The target is a HypC/HybG/HupF family hydrogenase formation chaperone from Desulfovibrionaceae.

Target sequence: MCLAIPVRVTECLPDSKAKVRVGEGETYMEVSTLLLPENVHVGDYLIVHAGFALRVLEPREAEESLKLFRQIAEQDGLSVNF

Starting nanobody, numbered sequentially along the chain: EVQLVESGGGLVQPGGSLRLSCAASGFTFSDSAMSWVRQAPGKGLEWIGRIRDDGDTRYNPSLKSLVTISRDNSKNTLYLQMNSLRAEDTATYYCAKLNYLYVGGYTYPSFLYWGQGTTVTVSS

A model of the two together, with the target as the first chain:
Amino acid sequence: MCLAIPVRVTECLPDSKAKVRVGEGETYMEVSTLLLPENVHVGDYLIVHAGFALRVLEPREAEESLKLFRQIAEQDGLSVNF
Amino acid sequence: EVQLVESGGGLVQPGGSLRLSCAASGFTFSDSAMSWVRQAPGKGLEWIGRIRDDGDTRYNPSLKSLVTISRDNSKNTLYLQMNSLRAEDTATYYCAKLNYLYVGGYTYPSFLYWGQGTTVTVSS
Repeated sequence: MCLAIPVRVTECLPDSKAKVRVGEGETYMEVSTLLLPENVHVGDYLIVHAGFALRVLEPREAEESLKLFRQIAEQDGLSVNF
Repeated sequence: EVQLVESGGGLVQPGGSLRLSCAASGFTFSDSAMSWVRQAPGKGLEWIGRIRDDGDTRYNPSLKSLVTISRDNSKNTLYLQMNSLRAEDTATYYCAKLNYLYVGGYTYPSFLYWGQGTTVTVSS
């Protein structure tokens, strides 16, 4: 089982890759979608580990993940943009 | 392979106390931050708190008076002590390894590894 800050697909790229946005700011990264069972679409939320997308999230799962991690960030005083 | 195994759940009366354990393997436990998370039936995930490798703890403010997180690095074990339990504390309790990703000056926490959970039922 895996829970992480969801990243949002902003662009689908050739060769099983996608550009994703991390958080709400200008932080982007490129991830491989090679491990996913189906194509991703712009606007999809993904769980990413070690440069690979592992799972596409349902919107409610993304919301629950963000709620939980914002609570952690608040209590730990983390510098966040989500 | 990373494994987290919770134990110690069961039936407890209101007002009672319970200590949950989480046995960890497959990673360097003493270097890792750890967390407890719970899920009541039909509800979303609720963060309980976390403990760092140095023993520093932080808690969900709504639960802080009811819980204490501790660790024993010599036994690779995480603990959750719960006191003054209420019916609303009925839930599945999960142990999770807390990871941090640092990108662009921001910190992104994650729980990449979870246990299967142990169920606590608070009932007369």

All structures and binding outcomes described here were computational predictions, not measurements.

Trial 1 combined S32->N with R52->K and, per the model, probably left recognition of the target intact. Binder position 32, in CDR1, made no lasting contact as either serine or asparagine. In CDR2, R52 had no stable partner, and the lysine only grazed target D76. Both substitutions were conservative and peripheral, and the starting design remained the parent sequence, the best so far and the base for the next trial.

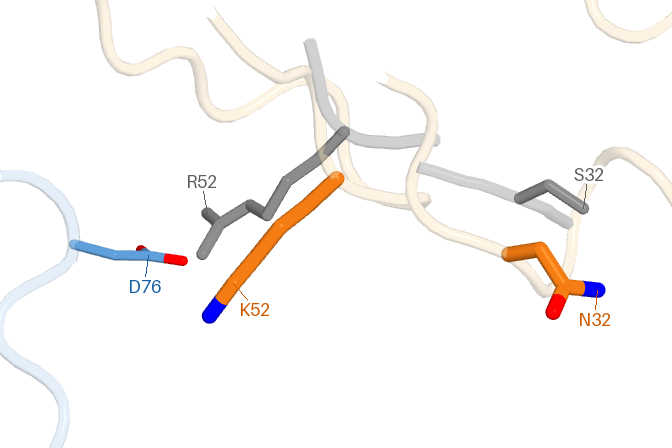
R52->K and S32->N are shown with target D76, with old side chains in gray, new ones in orange and target residues in blue. In every panel, a dashed line is a polar contact in that particular model; the discussion ignores those that don't recur across predictions.

Trial 2 made Y100->R and T107->M in CDR3, and predicted binding moved downward relative to the parent sequence. Binder Y100 had hydrogen-bonded to target D76 and rested against L78, while binder T107 also touched L78 and paired its backbone with that of target S79. The variant could not be placed reliably, so its contacts were unknown. Losing the aromatic ring beside L78 was a plausible cost, but neither substitution was isolated.

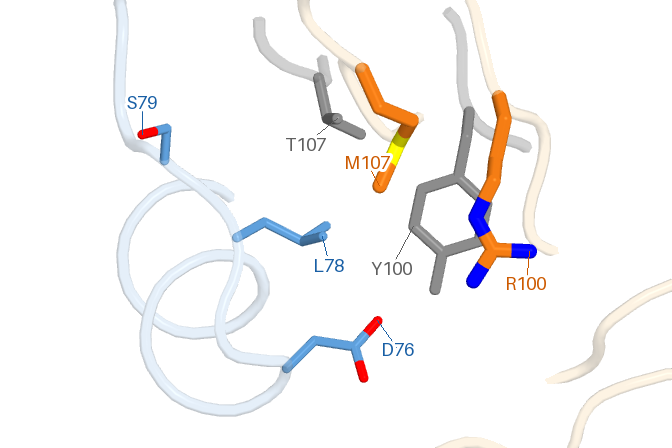
T107->M and Y100->R are shown with target D76, L78 and S79.

In trial 3, Y106->D and S110->F made modelled binding weaker. In the parent's CDR3, Y106 lay along target S79, V80 and N81, and the small S110 sat against target A4. The pair introduced a charge at one site and a large ring at the other. With no dependable structure for the variant, contacts could not show which mattered.

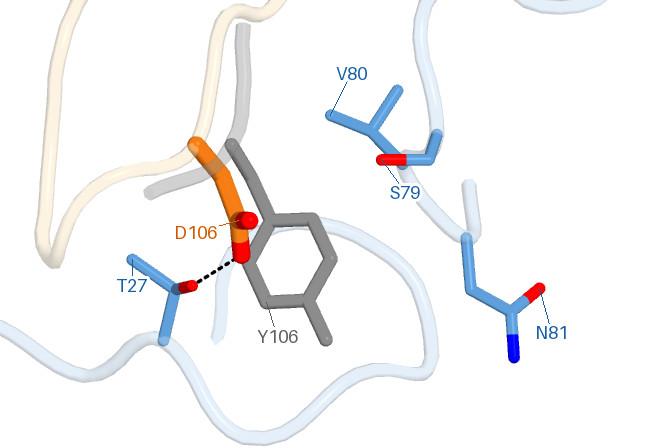
Y106->D is shown with target T27, S79, V80 and N81.

Trial 4 introduced V103->I and F111->M in CDR3, which, per the model, probably enhanced recognition of the target. Isoleucine met target T27 just as valine had. Methionine kept the backbone hydrogen bond to target L3 and the contacts with helical L68 and F69, but gave up the ring's packing against L3 and I72. Binder framework residues L45 and Y94 also reached target M1. A flexible hydrophobic chain may have fitted between the target's N-terminus and helix more easily than a rigid ring, although this trial alone could not divide the credit. Both substitutions entered the parent sequence.

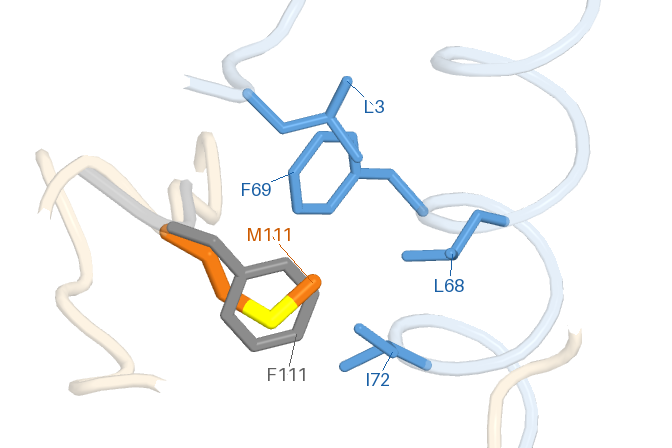
F111->M is shown with target L3, L68, F69 and I72.

After R58->K and Y59->F in trial 5, computed binding moved neither up nor down. Both sites were in CDR2. Lysine still leaned on target Q75 but lacked arginine's hydrogen bond to that residue's backbone, and either ring at binder position 59 only brushed Q75. The hydrogen bond and the tyrosine hydroxyl both appeared dispensable. The parent sequence was retained.

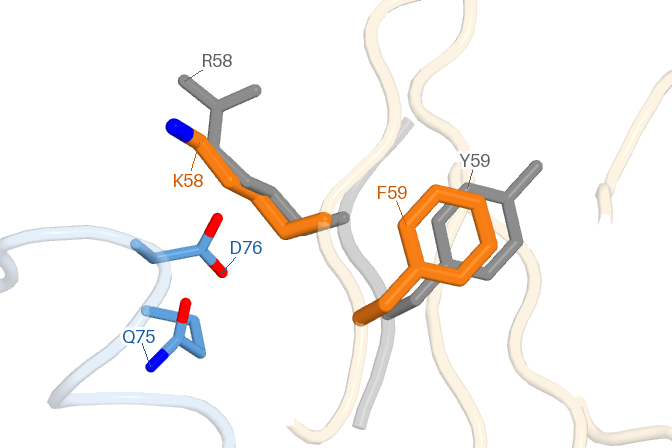
R58->K and Y59->F are shown with target Q75 and D76.

Trial 6, with Y106->L and T107->F, made no real difference to predicted binding. Leucine only skimmed target S79 and N81, where tyrosine had lain closely, and phenylalanine kept the contact with target L78 without the backbone bond to S79. Nearby contacts rearranged: binder I103 moved from target T27 to V22, binder P109 exchanged target L78 and F82 for I72, and binder Y100 settled against target D76. Either the gains offset the losses or the lost contacts contributed little. Neither substitution was kept.

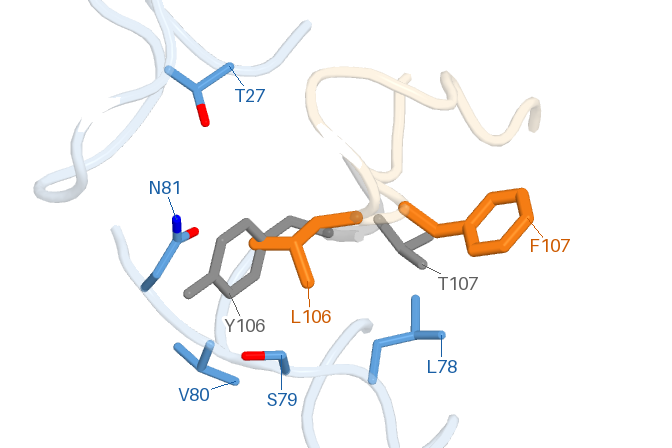
Y106->L and T107->F are shown with target T27 and L78 through N81.

Trial 7 paired R58->Q with P109->I and, per the model, probably impaired recognition severely. Binder R58 had held target Q75, and P109 in CDR3 had nestled among target I5, F69, L78 and F82. No trustworthy placement emerged for the variant. Proline both restrains a loop and offers a compact nonpolar surface, so its loss was the likelier cause, though removal of the charge at position 58 could not be excluded.

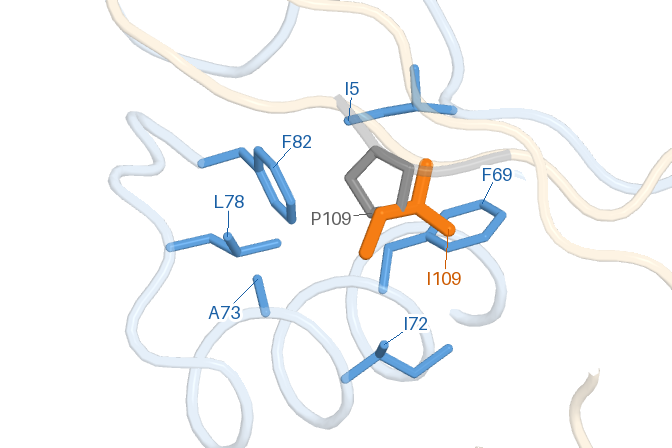
P109->I is shown with target I5, F69, I72, A73, L78 and F82.

With Y108->V and M111->K in trial 8, modelled binding fell below that of the parent sequence. Binder Y108 had spanned target I5, V22, N81 and F82 and hydrogen-bonded to N81, whereas valine reached only T27. Lysine lay against target C2 and A4, without methionine's backbone bond to L3 or its contacts with L68 and F69. The whole binder shifted, its framework W47 leaving target Q71 and I72 as its R50 reached Q75. A shortened side chain and a new charge both seemed poorly suited to this largely nonpolar surface.

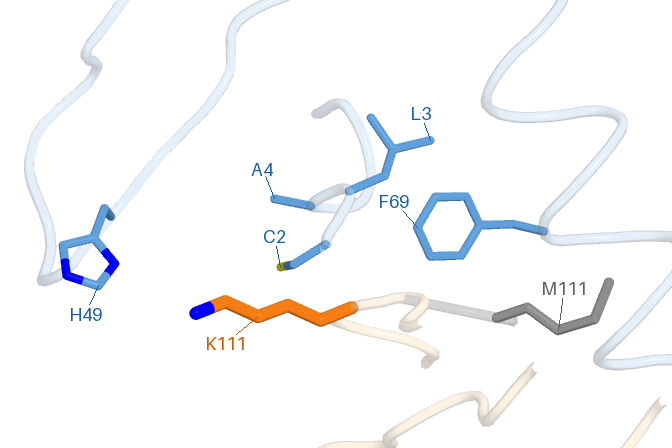
M111->K is shown with target C2, L3, A4, H49 and F69, with the old binder laid onto the new pose.

In trial 9, I103->S and the reversion M111->F were predicted to weaken binding. Serine lost hold of target T27. Phenylalanine recovered its packing against target L3 and I72, but binder L112 came away from target C2 and H49, and binder L45 from target M1. The ring may have won its own contacts at its neighbors' expense, consistent with trial 4.

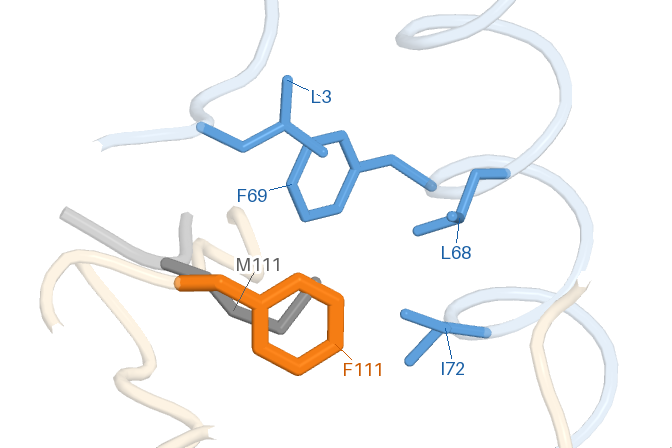
M111->F is shown with target L3, L68, F69 and I72.

Trial 10 brought S110->I and L112->Q into CDR3, and by the model's estimate recognition probably suffered greatly. Isoleucine still touched target A4, and glutamine kept leucine's contacts with target C2 and H49 while adding a hydrogen bond to H49. Binder P109 traded target F82 for I72, and binder L45 lost target M1. These modest changes did not explain so large a drop. Crowding at position 110 and the cost of burying a polar amide at 112 were both possible.

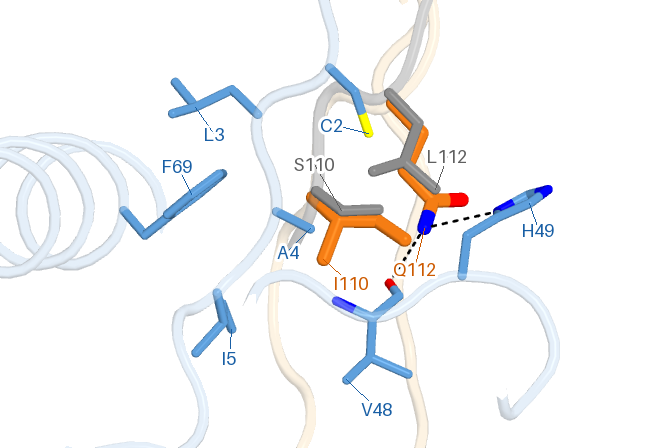
L112->Q and S110->I are shown with target C2 through I5, V48, H49 and F69.

Following R50->L and S110->W in trial 11, computed binding stayed about level with the parent sequence. Leucine in CDR2 still touched target D76 but could not form arginine's salt bridge, which binder R52 took over. Tryptophan extended from target A4 to H49, while binder L45 and M111 both lost target L68. The replacement bridge may have cushioned the loss of R50, and a large residue at 110 was evidently tolerable in this setting. The pair was not carried forward.

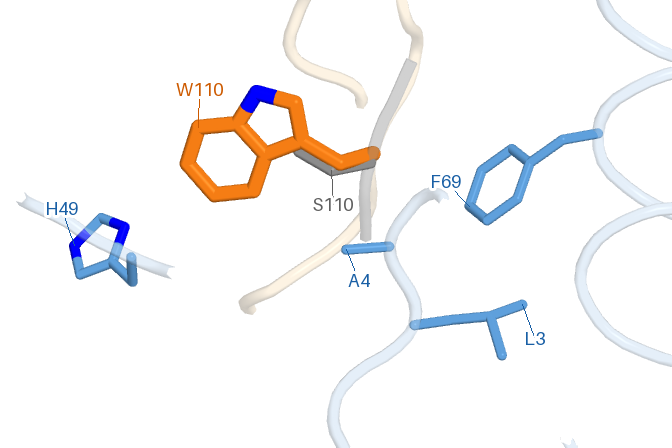
S110->W is shown with target L3, A4, H49 and F69.

Trial 12 tested T107->S with S110->F, which made predicted binding weaker. Serine preserved both the contact with target L78 and the backbone bond to S79. Phenylalanine stayed beside target A4 without finding another partner, and binder M111 lost target L68. Since trial 3 had also contained S110->F, suspicion fell on that substitution, although it was not tested alone in either case.

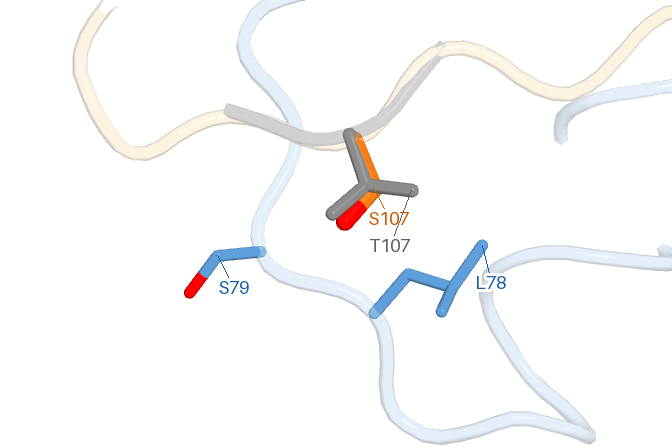
T107->S is shown with target L78 and S79.

Trial 13 joined I103->Q to Y108->N and, per the model, probably caused a large loss of recognition. Glutamine made only glancing contact with target T27. Asparagine formed hydrogen bonds with target N81 but covered none of the surface on I5, V22 and F82 that tyrosine had occupied. New hydrogen bonds also linked binder R58 and S110 to the backbones of target D76 and I5, respectively. Together with trial 8, this suggested that the ring at 108 supplied nonpolar contact that polar bonds could not replace.

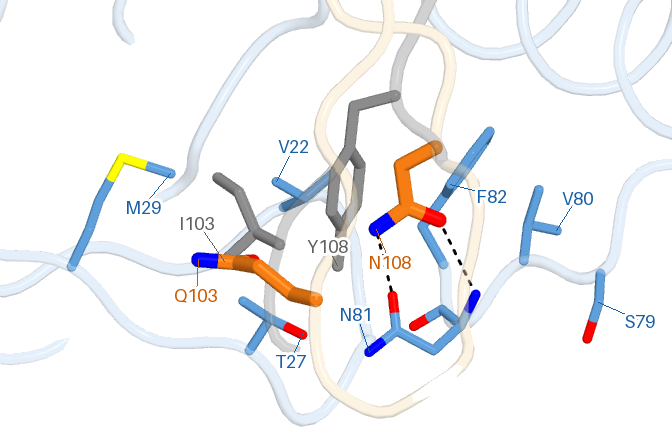
Y108->N and I103->Q are shown with target V22, T27, M29 and S79 through F82.

After D31->S and I103->S in trial 14, modelled binding neither rose nor fell appreciably. Binder position 31, in CDR1, had no persistent contact before or after, and serine at 103 again let go of target T27. That contact therefore seemed to matter little, which pointed to position 111 as the main source of the gain in trial 4 and the loss in trial 9. The parent sequence stayed as it was.

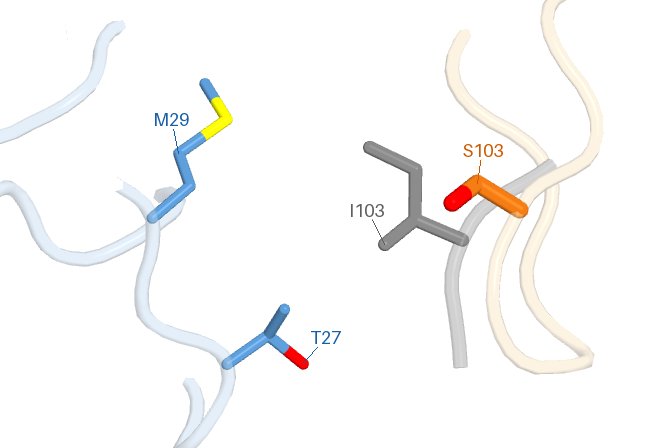
I103->S is shown with target T27 and M29.

In trial 15, R58->K and Y106->S made predicted binding stronger. Lysine again touched target Q75 without the backbone bond, and serine gave up tyrosine's contacts with target S79, V80 and N81. Binder R52 gained a salt bridge to target D76, and binder Y100 closed against the same residue. Binder Y108 switched its hydrogen bond from target N81 to T27, while binder T107 lost its backbone bond to target S79. Because R58->K had been neutral alongside Y59->F, Y106->S was the likelier contributor, perhaps by letting CDR3 resettle. Both substitutions joined the parent sequence.

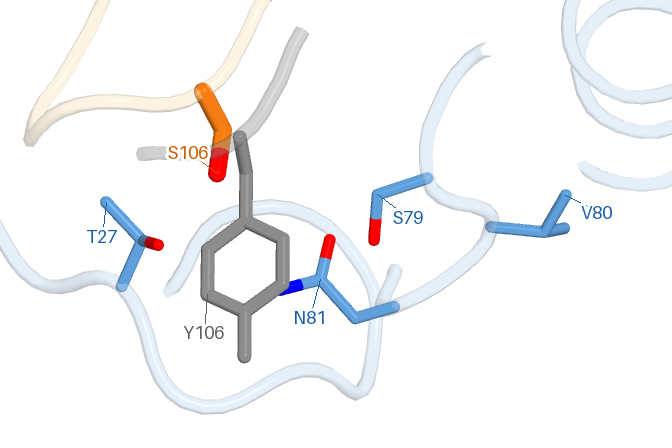
Y106->S is shown with target T27, S79, V80 and N81.

Trial 16 applied T107->L and L112->M, which, per the model, probably improved recognition of the target. The partners were unchanged, with binder position 107 against target L78 and position 112 against target C2 and H49, so contacts alone did not explain the gain. Leucine may have offered L78 a better nonpolar match, or unbranched methionine may have conformed more closely to C2 and H49. The two were carried forward together.

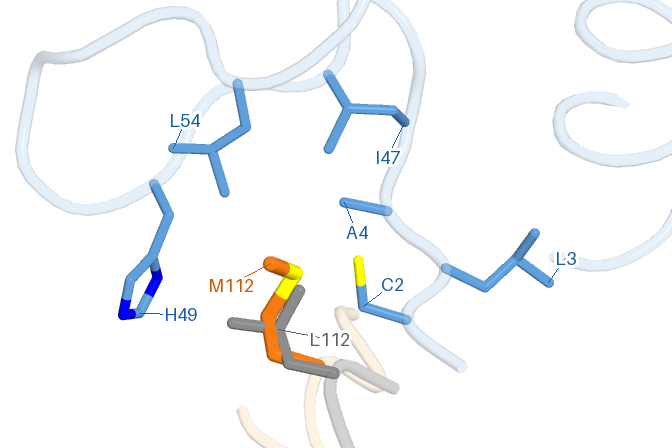
L112->M is shown with target C2, L3, A4, I47, H49 and L54.

With S110->W and M112->K in trial 17, computed binding moved sharply downward from the parent sequence. Binder S110 had only lightly touched target L3, A4 and F69, whereas tryptophan pressed against C2, A4 and H49. Lysine retained target C2 but lost H49. As tryptophan had been tolerated in trial 11, a charge at 112 was the more probable liability, though the two new side chains may also have competed for room near H49.

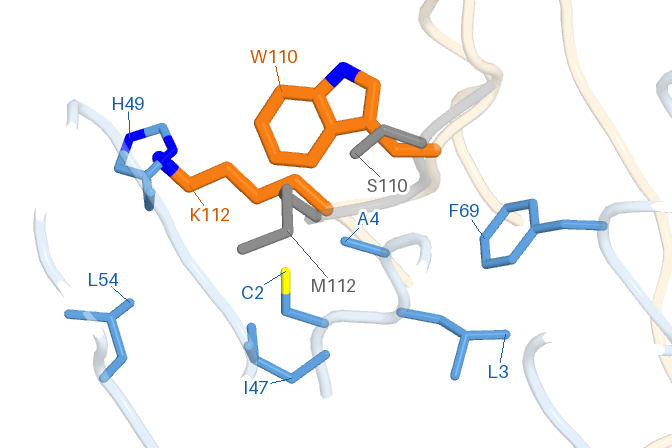
M112->K and S110->W are shown with target C2, L3, A4, I47, H49, L54 and F69.

In trial 18, S110->L and the reversion M112->L made modelled binding much weaker. Leucine at 110 met target A4, and leucine at 112 touched target C2 but not H49. Leucine at 112 had reached H49 in earlier parents carrying S110, so the bulkier neighbor may have displaced it. No charge was involved here, which suggested that shape also mattered at this pair of positions.

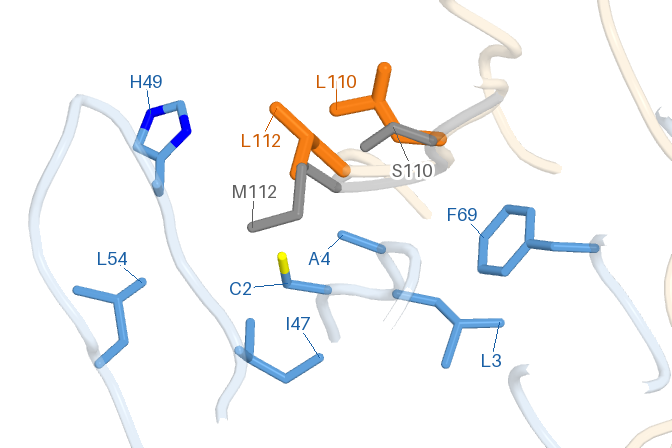
M112->L and S110->L are shown with target C2, L3, A4, I47, H49, L54 and F69.

The best design overall came from trial 16 and carried R58->K, V103->I, Y106->S, T107->L, F111->M and L112->M. It was predicted to bind far better than the starting design, with moderate confidence in the modelled interface.

Final sequence: EVQLVESGGGLVQPGGSLRLSCAASGFTFSDSAMSWVRQAPGKGLEWIGRIRDDGDTKYNPSLKSLVTISRDNSKNTLYLQMNSLRAEDTATYYCAKLNYLYIGGSLYPSMMYWGQGTTVTVSS

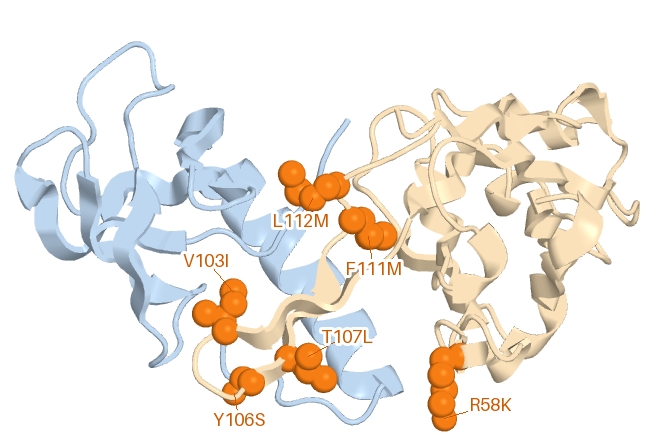
The final complex is shown with the target in pale blue, the binder in pale orange and the side chains that differ from the start as orange spheres.

Taken together, the predictions favored a binder whose CDR3 covered the target's nonpolar surface with closely fitting side chains. They favored an aromatic Y108 against target I5, V22 and F82, and a compact P109 against target I5, F69, I72 and A73. Flexible, uncharged methionine suited both position 111, where it touched target F69 and bonded to the L3 backbone, and position 112, beside target C2 and H49. Around this center, binder Y100 and L107 covered target L78, and an arginine at binder position 50 or 52 paired with target D76. The framework took part too, with W47 along the target helix from L68 to Q75, and Y94 and W114 at the target's N-terminus.

Binder positions 31, 32, 59 and 103 appeared more forgiving, lysine served at 58, and 106 needed no large side chain. Serine was the safest choice at 110, where no variant with a larger residue improved on its parent. Although substitutions were always tested in pairs, the predictions argued against shrinking Y108, replacing P109, placing a charge at 100, 111 or 112, and especially enlarging 110 while also changing 112. Extra hydrogen bonds did not by themselves signal better predicted binding.